Substitutions in a minibinder against a bacterial SCP2 domain-containing protein

The starting design is a 73-residue minibinder whose three helices and a connecting loop lie against a methionine-rich surface of a bacterial SCP2 domain-containing protein. All structures and binding effects described here are computed, not measured.

Target sequence: MKYTTIALAALAVLASTAHAAPAMMSAEWTAQACDAWNKDATLTTGLADSWIKNDKDRGYKIIHLYRTDCGEETQTELKLVAKDGKAMCVYGGAVKNAKMDHDVDYTMHATTERWNEMGAGEYGPMKAMMFGRLKFTGPKMEAMGVMGPFEAFLRLPGKIAGDKACPAK

Starting binder sequence: NGLTEEEAEEMFEKLFKKYMKKLRKIKKVDEKERKKLYKKIRKGFDKVFKKNGLELFEEHADAFVQYMLSTTL

Backbone model:
Amino acid sequence: MKYTTIALAALAVLASTAHAAPAMMSAEWTAQACDAWNKDATLTTGLADSWIKNDKDRGYKIIHLYRTDCGEETQTELKLVAKDGKAMCVYGGAVKNAKMDHDVDYTMHATTERWNEMGAGEYGPMKAMMFGRLKFTGPKMEAMGVMGPFEAFLRLPGKIAGDKACPAK
Amino acid sequence: NGLTEEEAEEMFEKLFKKYMKKLRKIKKVDEKERKKLYKKIRKGFDKVFKKNGLELFEEHADAFVQYMLSTTL
Repeated sequence: MKYTTIALAALAVLASTAHAAPAMMSAEWTAQACDAWNKDATLTTGLADSWIKNDKDRGYKIIHLYRTDCGEETQTELKLVAKDGKAMCVYGGAVKNAKMDHDVDYTMHATTERWNEMGAGEYGPMKAMMFGRLKFTGPKMEAMGVMGPFEAFLRLPGKIAGDKACPAK
Repeated sequence: NGLTEEEAEEMFEKLFKKYMKKLRKIKKVDEKERKKLYKKIRKGFDKVFKKNGLELFEEHADAFVQYMLSTTL
């Protein structure tokens, strides 16, 4: 009887920790996405040439993200800079820092289901854009010039544990 | 008539490559000719998708054709 009680308590603790993942595209999730960006050579080197430099001399580019079914108010922010010849993420979290300029910055959204499909690699950015599964405000021509890195970016939701609940606030 | 979106993506990519080959062979166009090429290519995509009961997302279809023209002409 004592061993069964201990085993039940241990299982309950493990089950609790298994549900501790941050909500997908929450501030905490987006901080992890920033770290994952910096570990992805396709992103850091593939965007280092013209993409990161097209910033209107501000020294950064901004990407905002949200799940369409959770609402635009749940968006979060990635800040990218040129550093050591690479496109590096220096911030991931709640929207706070730079004024958006959609001539050079991006606000991207898709439903939770579509983000999961892209993260799983079910299709690339061309199909996602063609059928409106990914929508964004931002420089369309610039994005199309970097399809390889763009695909690597869309794969990030598949590399970061994220809960189904909508982000708070 | 059940063309899947995966099959439609393959058709789009094939048509994209076909038009890119044709555009690469064109040396110089003025603004009027560029506009005619845009309309022709755009109608070609729209026809293929409409024939298969699918619609392209308009904003991004426009961006695809503008990209094709800007990188070849």

Binder residues Phe12, Phe49, Leu56 and Phe64 gather around target Met130, within a hydrophobic patch that includes Met126 and Phe131. The binder's third helix carries His60 to target Met129 and Lys140, and Tyr67 to target Met141, Met144 and Gly145. Binder Glu5, Glu9 and Glu59 form salt bridges with target Arg133, Lys127 and Lys140, respectively. Each round alters the best design so far, called the incumbent, and is judged against it.

Round 1 introduces p.Glu5Gly in the first helix, replacing the partner of target Arg133. The model suggests that this leaves affinity far lower than before. The variant cannot be placed reliably on the target, so its contacts are unknown. Loss of the charge pair and glycine's tendency to loosen helices are both plausible causes. Glu5 stays.

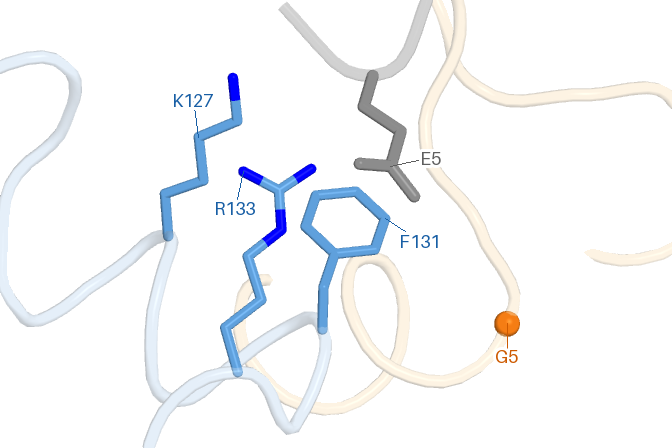
The p.Glu5Gly variant is overlaid on the earlier pose near target Lys127, Phe131 and Arg133, with the old residue gray, the new one orange and target residues blue. Each close-up shows one of several predicted models, with close polar atoms joined by dashes; only those that persist from model to model count as bonds in the text.

Round 2 makes p.Phe57Gln in the loop, where phenylalanine touches target Gly132 and Lys135 and shares a backbone hydrogen bond with Met130. Computed binding is essentially unaltered, and the incumbent stands. Gln57 keeps only the Gly132 contact, while binder Gln66 reaches target Met141. Either the lost interactions contribute little or the new one offsets them.

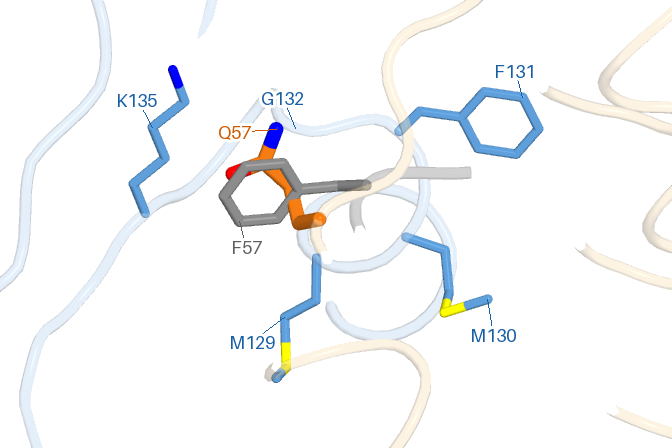
The substitution p.Phe57Gln is shown with target Met130, Gly132 and Lys135.

Round 3 tests p.Phe12Val, at a first-helix position resting on target Met126 and Met130. The variant shows better predicted binding and becomes the incumbent. Val12 lies against target Phe131, and binder Phe45 now reaches Met130, although binder Glu59 loses its packing against Lys140. The smaller hydrophobic side chain may let neighbouring residues fit the patch more closely.

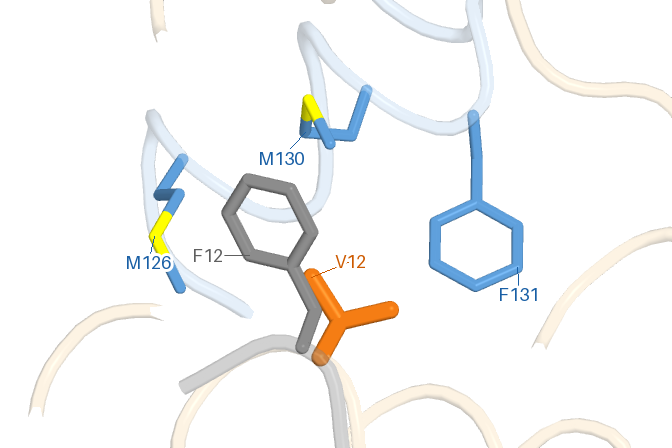
The substitution p.Phe12Val is shown with target Met126, Met130 and Phe131.

Round 4 combines p.Tyr19Phe, p.Leu56Phe, p.His60Tyr and p.Tyr67Phe. Tyr19, in the first helix, has no persistent contact; Leu56 touches target Met130; His60 meets target Met129, Lys135, Phe136 and Lys140; and Tyr67 covers target Met141, Met144 and Gly145. The model suggests that the set lowers affinity, and it is dropped. Phe56 only grazes Met130, Tyr60 hydrogen-bonds to the target backbone at Leu134 and Phe136 instead of Met129, and binder Phe57 loses its backbone bond to Met130. Disturbance around the loop may be responsible, but no single substitution is isolated.

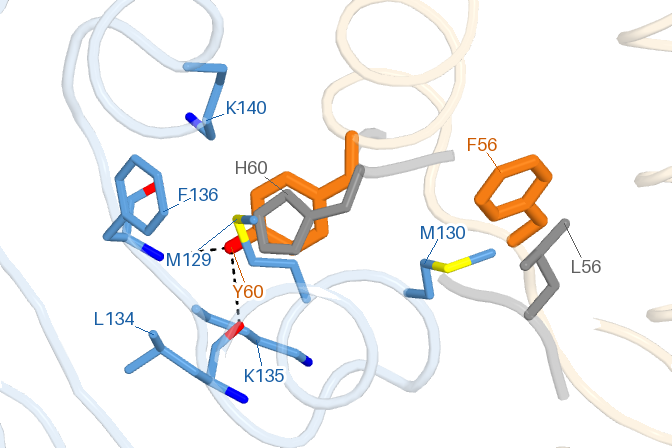
The substitutions p.His60Tyr and p.Leu56Phe are shown with target Met129, Met130, Leu134 and Phe136.

Round 5 applies p.Phe49Gly to a second-helix ring that contacts target Met130 and Phe131. The computation gives tighter binding, and the substitution is carried forward. Gly49 makes no lasting contact, but binder Phe16 and Phe57 take over from Phe45 and Leu56 against target Met130, and Leu56 shifts to Phe131. The benefit probably reflects repacking among these particular neighbours more than any need for glycine.

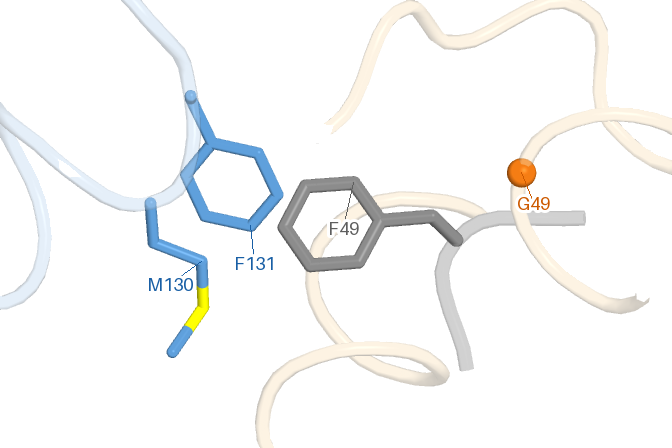
The substitution p.Phe49Gly is shown with target Met130 and Phe131.

Round 6 brings together p.Ile41Pro, p.Leu56Val, p.Phe57Asp and p.Tyr67Phe. Ile41, in the second helix, has no regular target partner; Leu56 and Phe57 touch target Phe131 and Met130, respectively; and Tyr67 touches target Met126, Met141 and Met144. The variant shows far poorer predicted binding and is discarded. Val56 retains Phe131, Asp57 pairs with target Lys135 as binder Glu58 and Glu59 lose it, and Phe67 trades Met126 for Gly145. Proline may disrupt the helix, though its effect cannot be separated from the others.

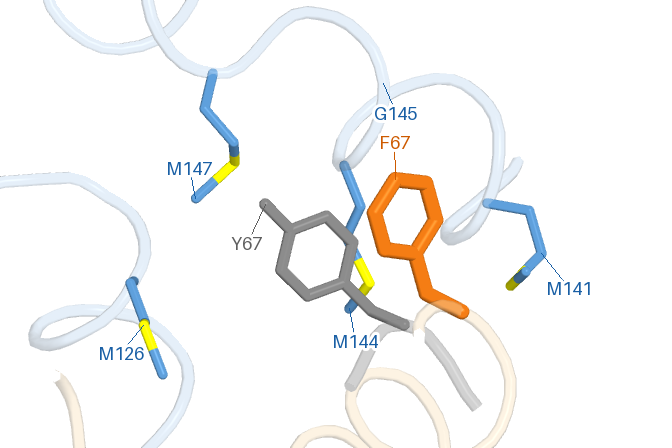
The substitution p.Tyr67Phe is shown with target Met126, Met141, Met144 and Gly145.

Round 7 makes p.Glu59Tyr in the third helix. The glutamate touches target Lys135, hydrogen-bonds to the Phe136 backbone and forms a salt bridge with Lys140. The model suggests that affinity falls sharply, so Glu59 remains. Tyr59 merely brushes Lys140, and binder Glu58 loses its bridge to Lys135. A neutral ring apparently cannot replace a carboxylate between these lysines.

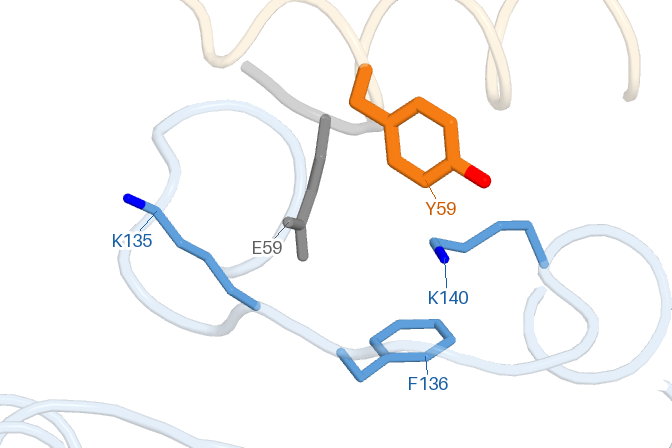
The substitution p.Glu59Tyr is shown with target Lys135, Phe136 and Lys140.

Round 8 changes the adjacent residue, a salt-bridge partner of target Lys135, with p.Glu58Asn. Computed binding is weaker, and the incumbent is kept. Asn58 hardly reaches Lys135, while binder His60 gains packing against target Lys140. Removing negative charge beside a lysine is the likely cost.

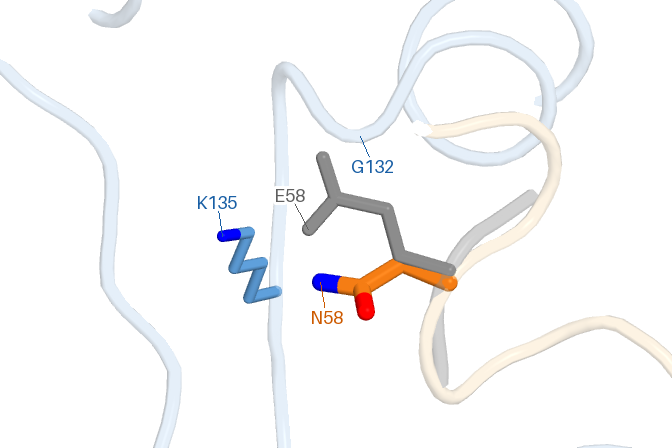
The substitution p.Glu58Asn is shown with target Gly132 and Lys135.

Round 9 tests p.His60Arg. The histidine nestles against target Met129, Lys135 and Phe136, and hydrogen-bonds to Lys140 and the Leu134 backbone. The variant shows much poorer predicted binding and is set aside. No dependable bound arrangement emerges, but a long, positively charged side chain would plausibly fit badly in a snug site flanked by lysines.

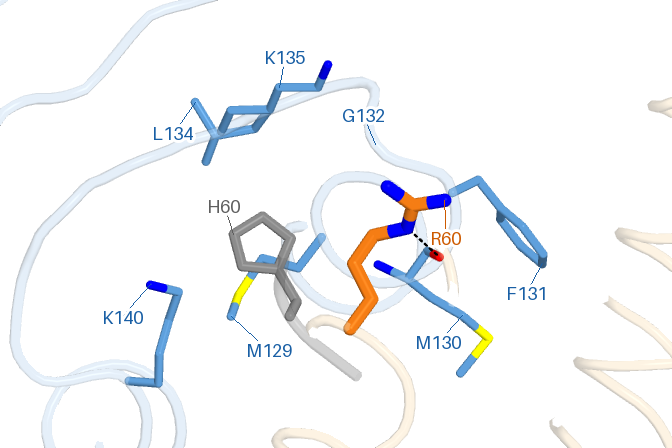
The substitution p.His60Arg is shown with target Met129, Leu134, Lys135 and Lys140.

Round 10 introduces p.Leu54Phe at a loop position with no sustained target contact. The model suggests that this raises affinity, and the variant becomes the incumbent. Phe54 reaches target Phe131. Binder Phe45 and Leu56 return to target Met130 in place of Phe16 and Phe57, and binder Glu9 regains Lys127, although Glu58 loses its salt bridge. The larger ring probably helps by covering aromatic surface that leucine misses.

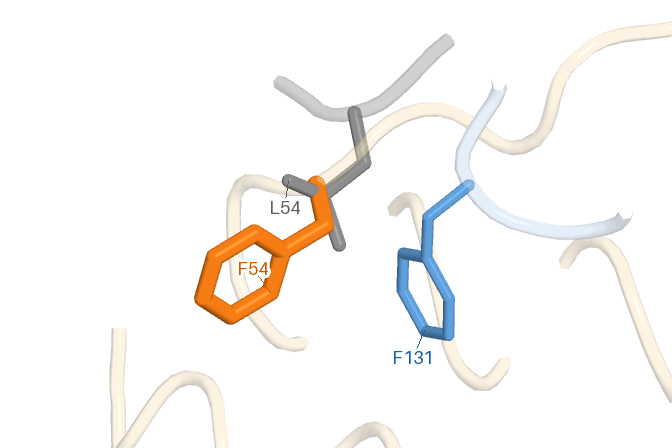
The substitution p.Leu54Phe is shown with target Phe131.

Round 11 examines p.Tyr67Phe alone. The tyrosine lies across target Met141, Met144 and Gly145 and hydrogen-bonds to the Met144 backbone. Computed binding is about the same, and Tyr67 is retained. Phe67 preserves the packing without the hydrogen bond, which implies that the hydroxyl adds little.

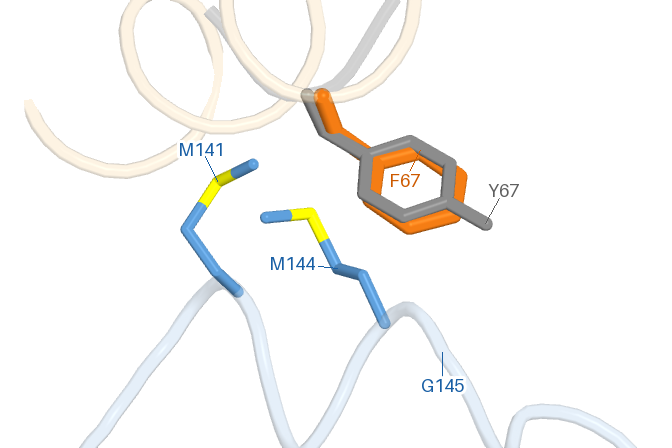
The substitution p.Tyr67Phe is shown with target Met141, Met144 and Gly145.

Round 12 replaces the same tyrosine, with the same contacts, through p.Tyr67Val. The variant shows far poorer predicted binding and is not kept. Val67 still touches target Met141 and Met144 but loses Gly145 and the hydrogen bond. Further away, binder Val12 and Glu13 lose packing against target Met130 and Lys127, respectively. Since phenylalanine is tolerated, the broad ring seems to be what matters.

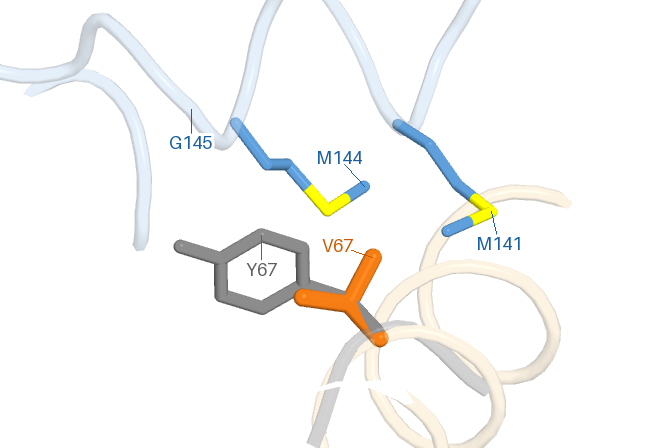
The substitution p.Tyr67Val is shown with target Met141, Met144 and Gly145.

Round 13 combines p.Lys28Gly, p.Gly49Val, p.Leu56Glu and p.His60Asn. Neither Lys28, in a loop, nor Gly49 consistently meets the target. Leu56 touches target Met130 and Phe131, and His60 hydrogen-bonds to the target backbone at Met129 and Leu134. The model suggests a large drop in affinity, and the incumbent stands. The variant's placement is too uncertain to assign contacts. A charge against the hydrophobic patch and loss of the histidine ring are possible causes, neither tested alone here.

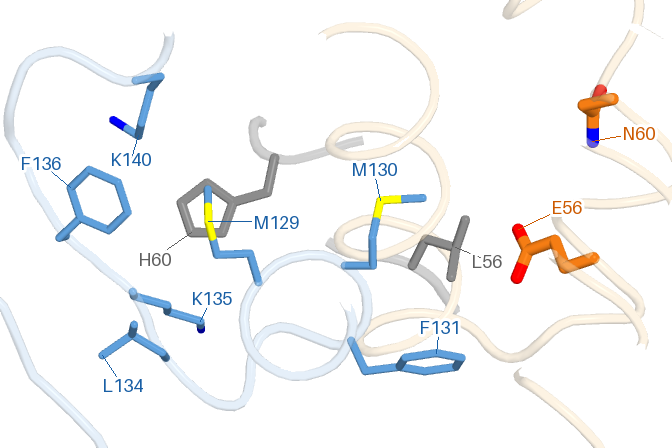
The variant carrying p.His60Asn and p.Leu56Glu is overlaid on the earlier pose near target Met129, Met130, Phe131 and Leu134.

Round 14 joins p.Ala8Leu, p.Leu56Phe, p.His60Tyr and p.Phe64Leu. Ala8, in the first helix, skims target Phe131; Leu56 and His60 sit as just described; and Phe64, in the third helix, contacts target Met126, Met129, Met130, Met144 and Met147. Computed binding is far weaker, and the set is dropped. Leu8 settles against Phe131, but Phe56 keeps only Met130 and Leu64 only Met144. Tyr60 moves among the methionines without histidine's backbone bonds, and binder Tyr67 loses Met141. The methionine cluster may be less well filled, although blame cannot be apportioned.

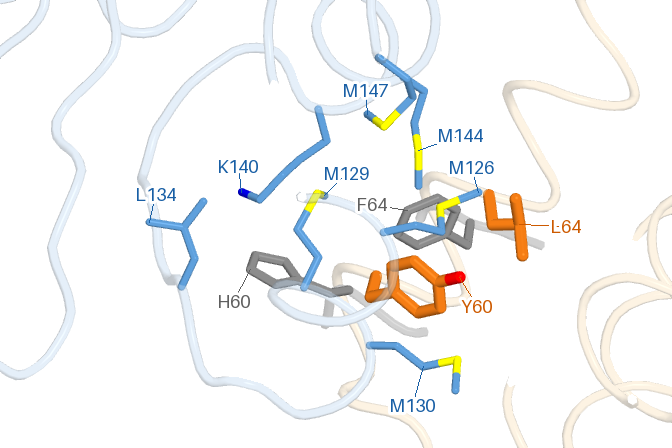
The substitutions p.His60Tyr and p.Phe64Leu are shown with target Met126, Met129, Met130, Met144 and Met147.

Round 15 makes p.Phe45Ser in the second helix, where the ring leans on target Met130. The variant shows much poorer predicted binding, so Phe45 stays. Ser45 has no stable target contact, and binder Val12, Glu13 and Phe16 lose interactions with target Phe131, Lys127 and Met126, respectively. The ring may therefore both cover Met130 and brace the first helix.

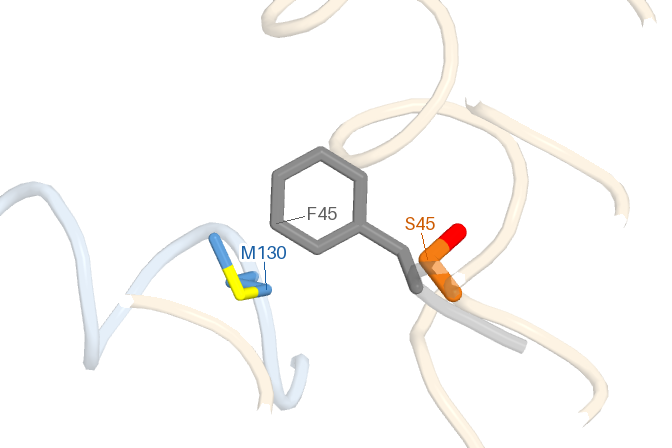
The substitution p.Phe45Ser is shown with target Met130.

Round 16 combines p.Gly49Phe, p.Leu56Ile, p.Phe57Tyr and p.Glu58Asp. Gly49 and Glu58 lack persistent contacts in the incumbent; Leu56 touches target Met130 and Phe131; and Phe57 meets target Gly132 and Lys135 while bonding to the Met130 backbone. The model suggests that the set raises affinity, and it is adopted. The restored Phe49 contacts Phe131, Ile56 and Tyr57 keep their predecessors' partners, and Asp58 remains unengaged. Binder Val12 gains target Met126, while Glu13 loses its salt bridge and Tyr67 its hydrogen bond. Fuller enclosure of Phe131 may explain the gain, but no substitution can be credited individually.

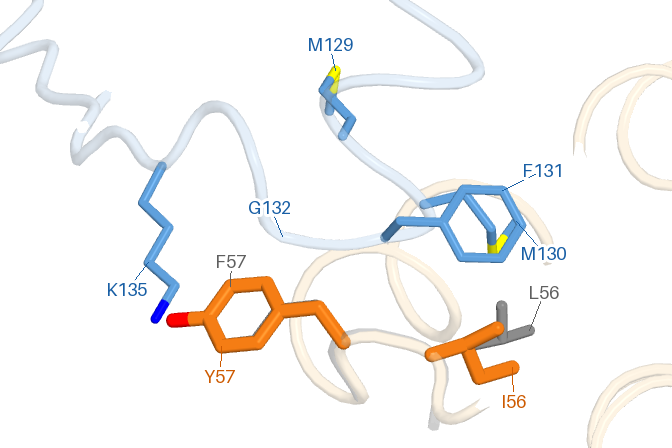
The substitutions p.Phe57Tyr and p.Leu56Ile are shown with target Met130, Phe131, Gly132 and Lys135.

This incumbent is the best design overall, with a confidently modelled interface and far better predicted binding than the start. It carries p.Phe12Val, p.Leu54Phe, p.Leu56Ile, p.Phe57Tyr and p.Glu58Asp, position 49 having returned to phenylalanine.

Final binder sequence: NGLTEEEAEEMVEKLFKKYMKKLRKIKKVDEKERKKLYKKIRKGFDKVFKKNGFEIYDEHADAFVQYMLSTTL

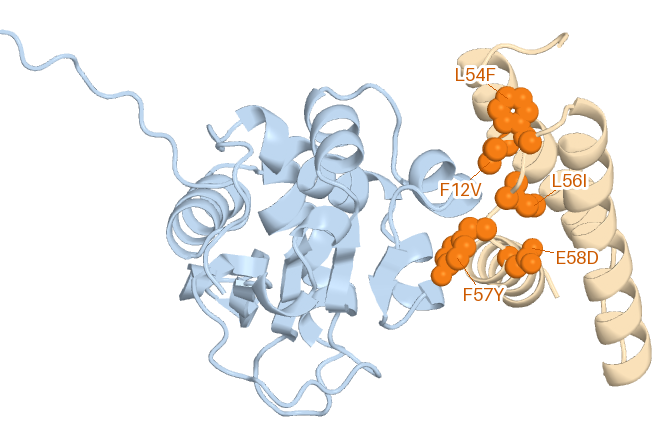
The final complex is shown with the target pale blue, the binder pale orange and side chains that differ from the start as orange spheres.

The predictions favor a binder that surrounds target Met126, Met130 and Phe131 with fitted hydrophobic side chains: a compact valine at 12, aromatic rings at 45 and 54, and leucine or isoleucine at 56. The value of bulk at 49 appears to depend on its neighbours, and 57 tolerates some variety. On the third helix, they favor Phe64 among the target methionines, though it is never varied alone, and tyrosine or phenylalanine at 67. Beside target Lys135 and Lys140 they favor His60, Glu59 and an acidic residue at 58, with Glu5 facing target Arg133. They argue against removing those charges, placing arginine at 60, or shrinking the rings at 45 and 67. Proline within a helix and charge at 56 also look unfavorable, on the weaker evidence of combined substitutions.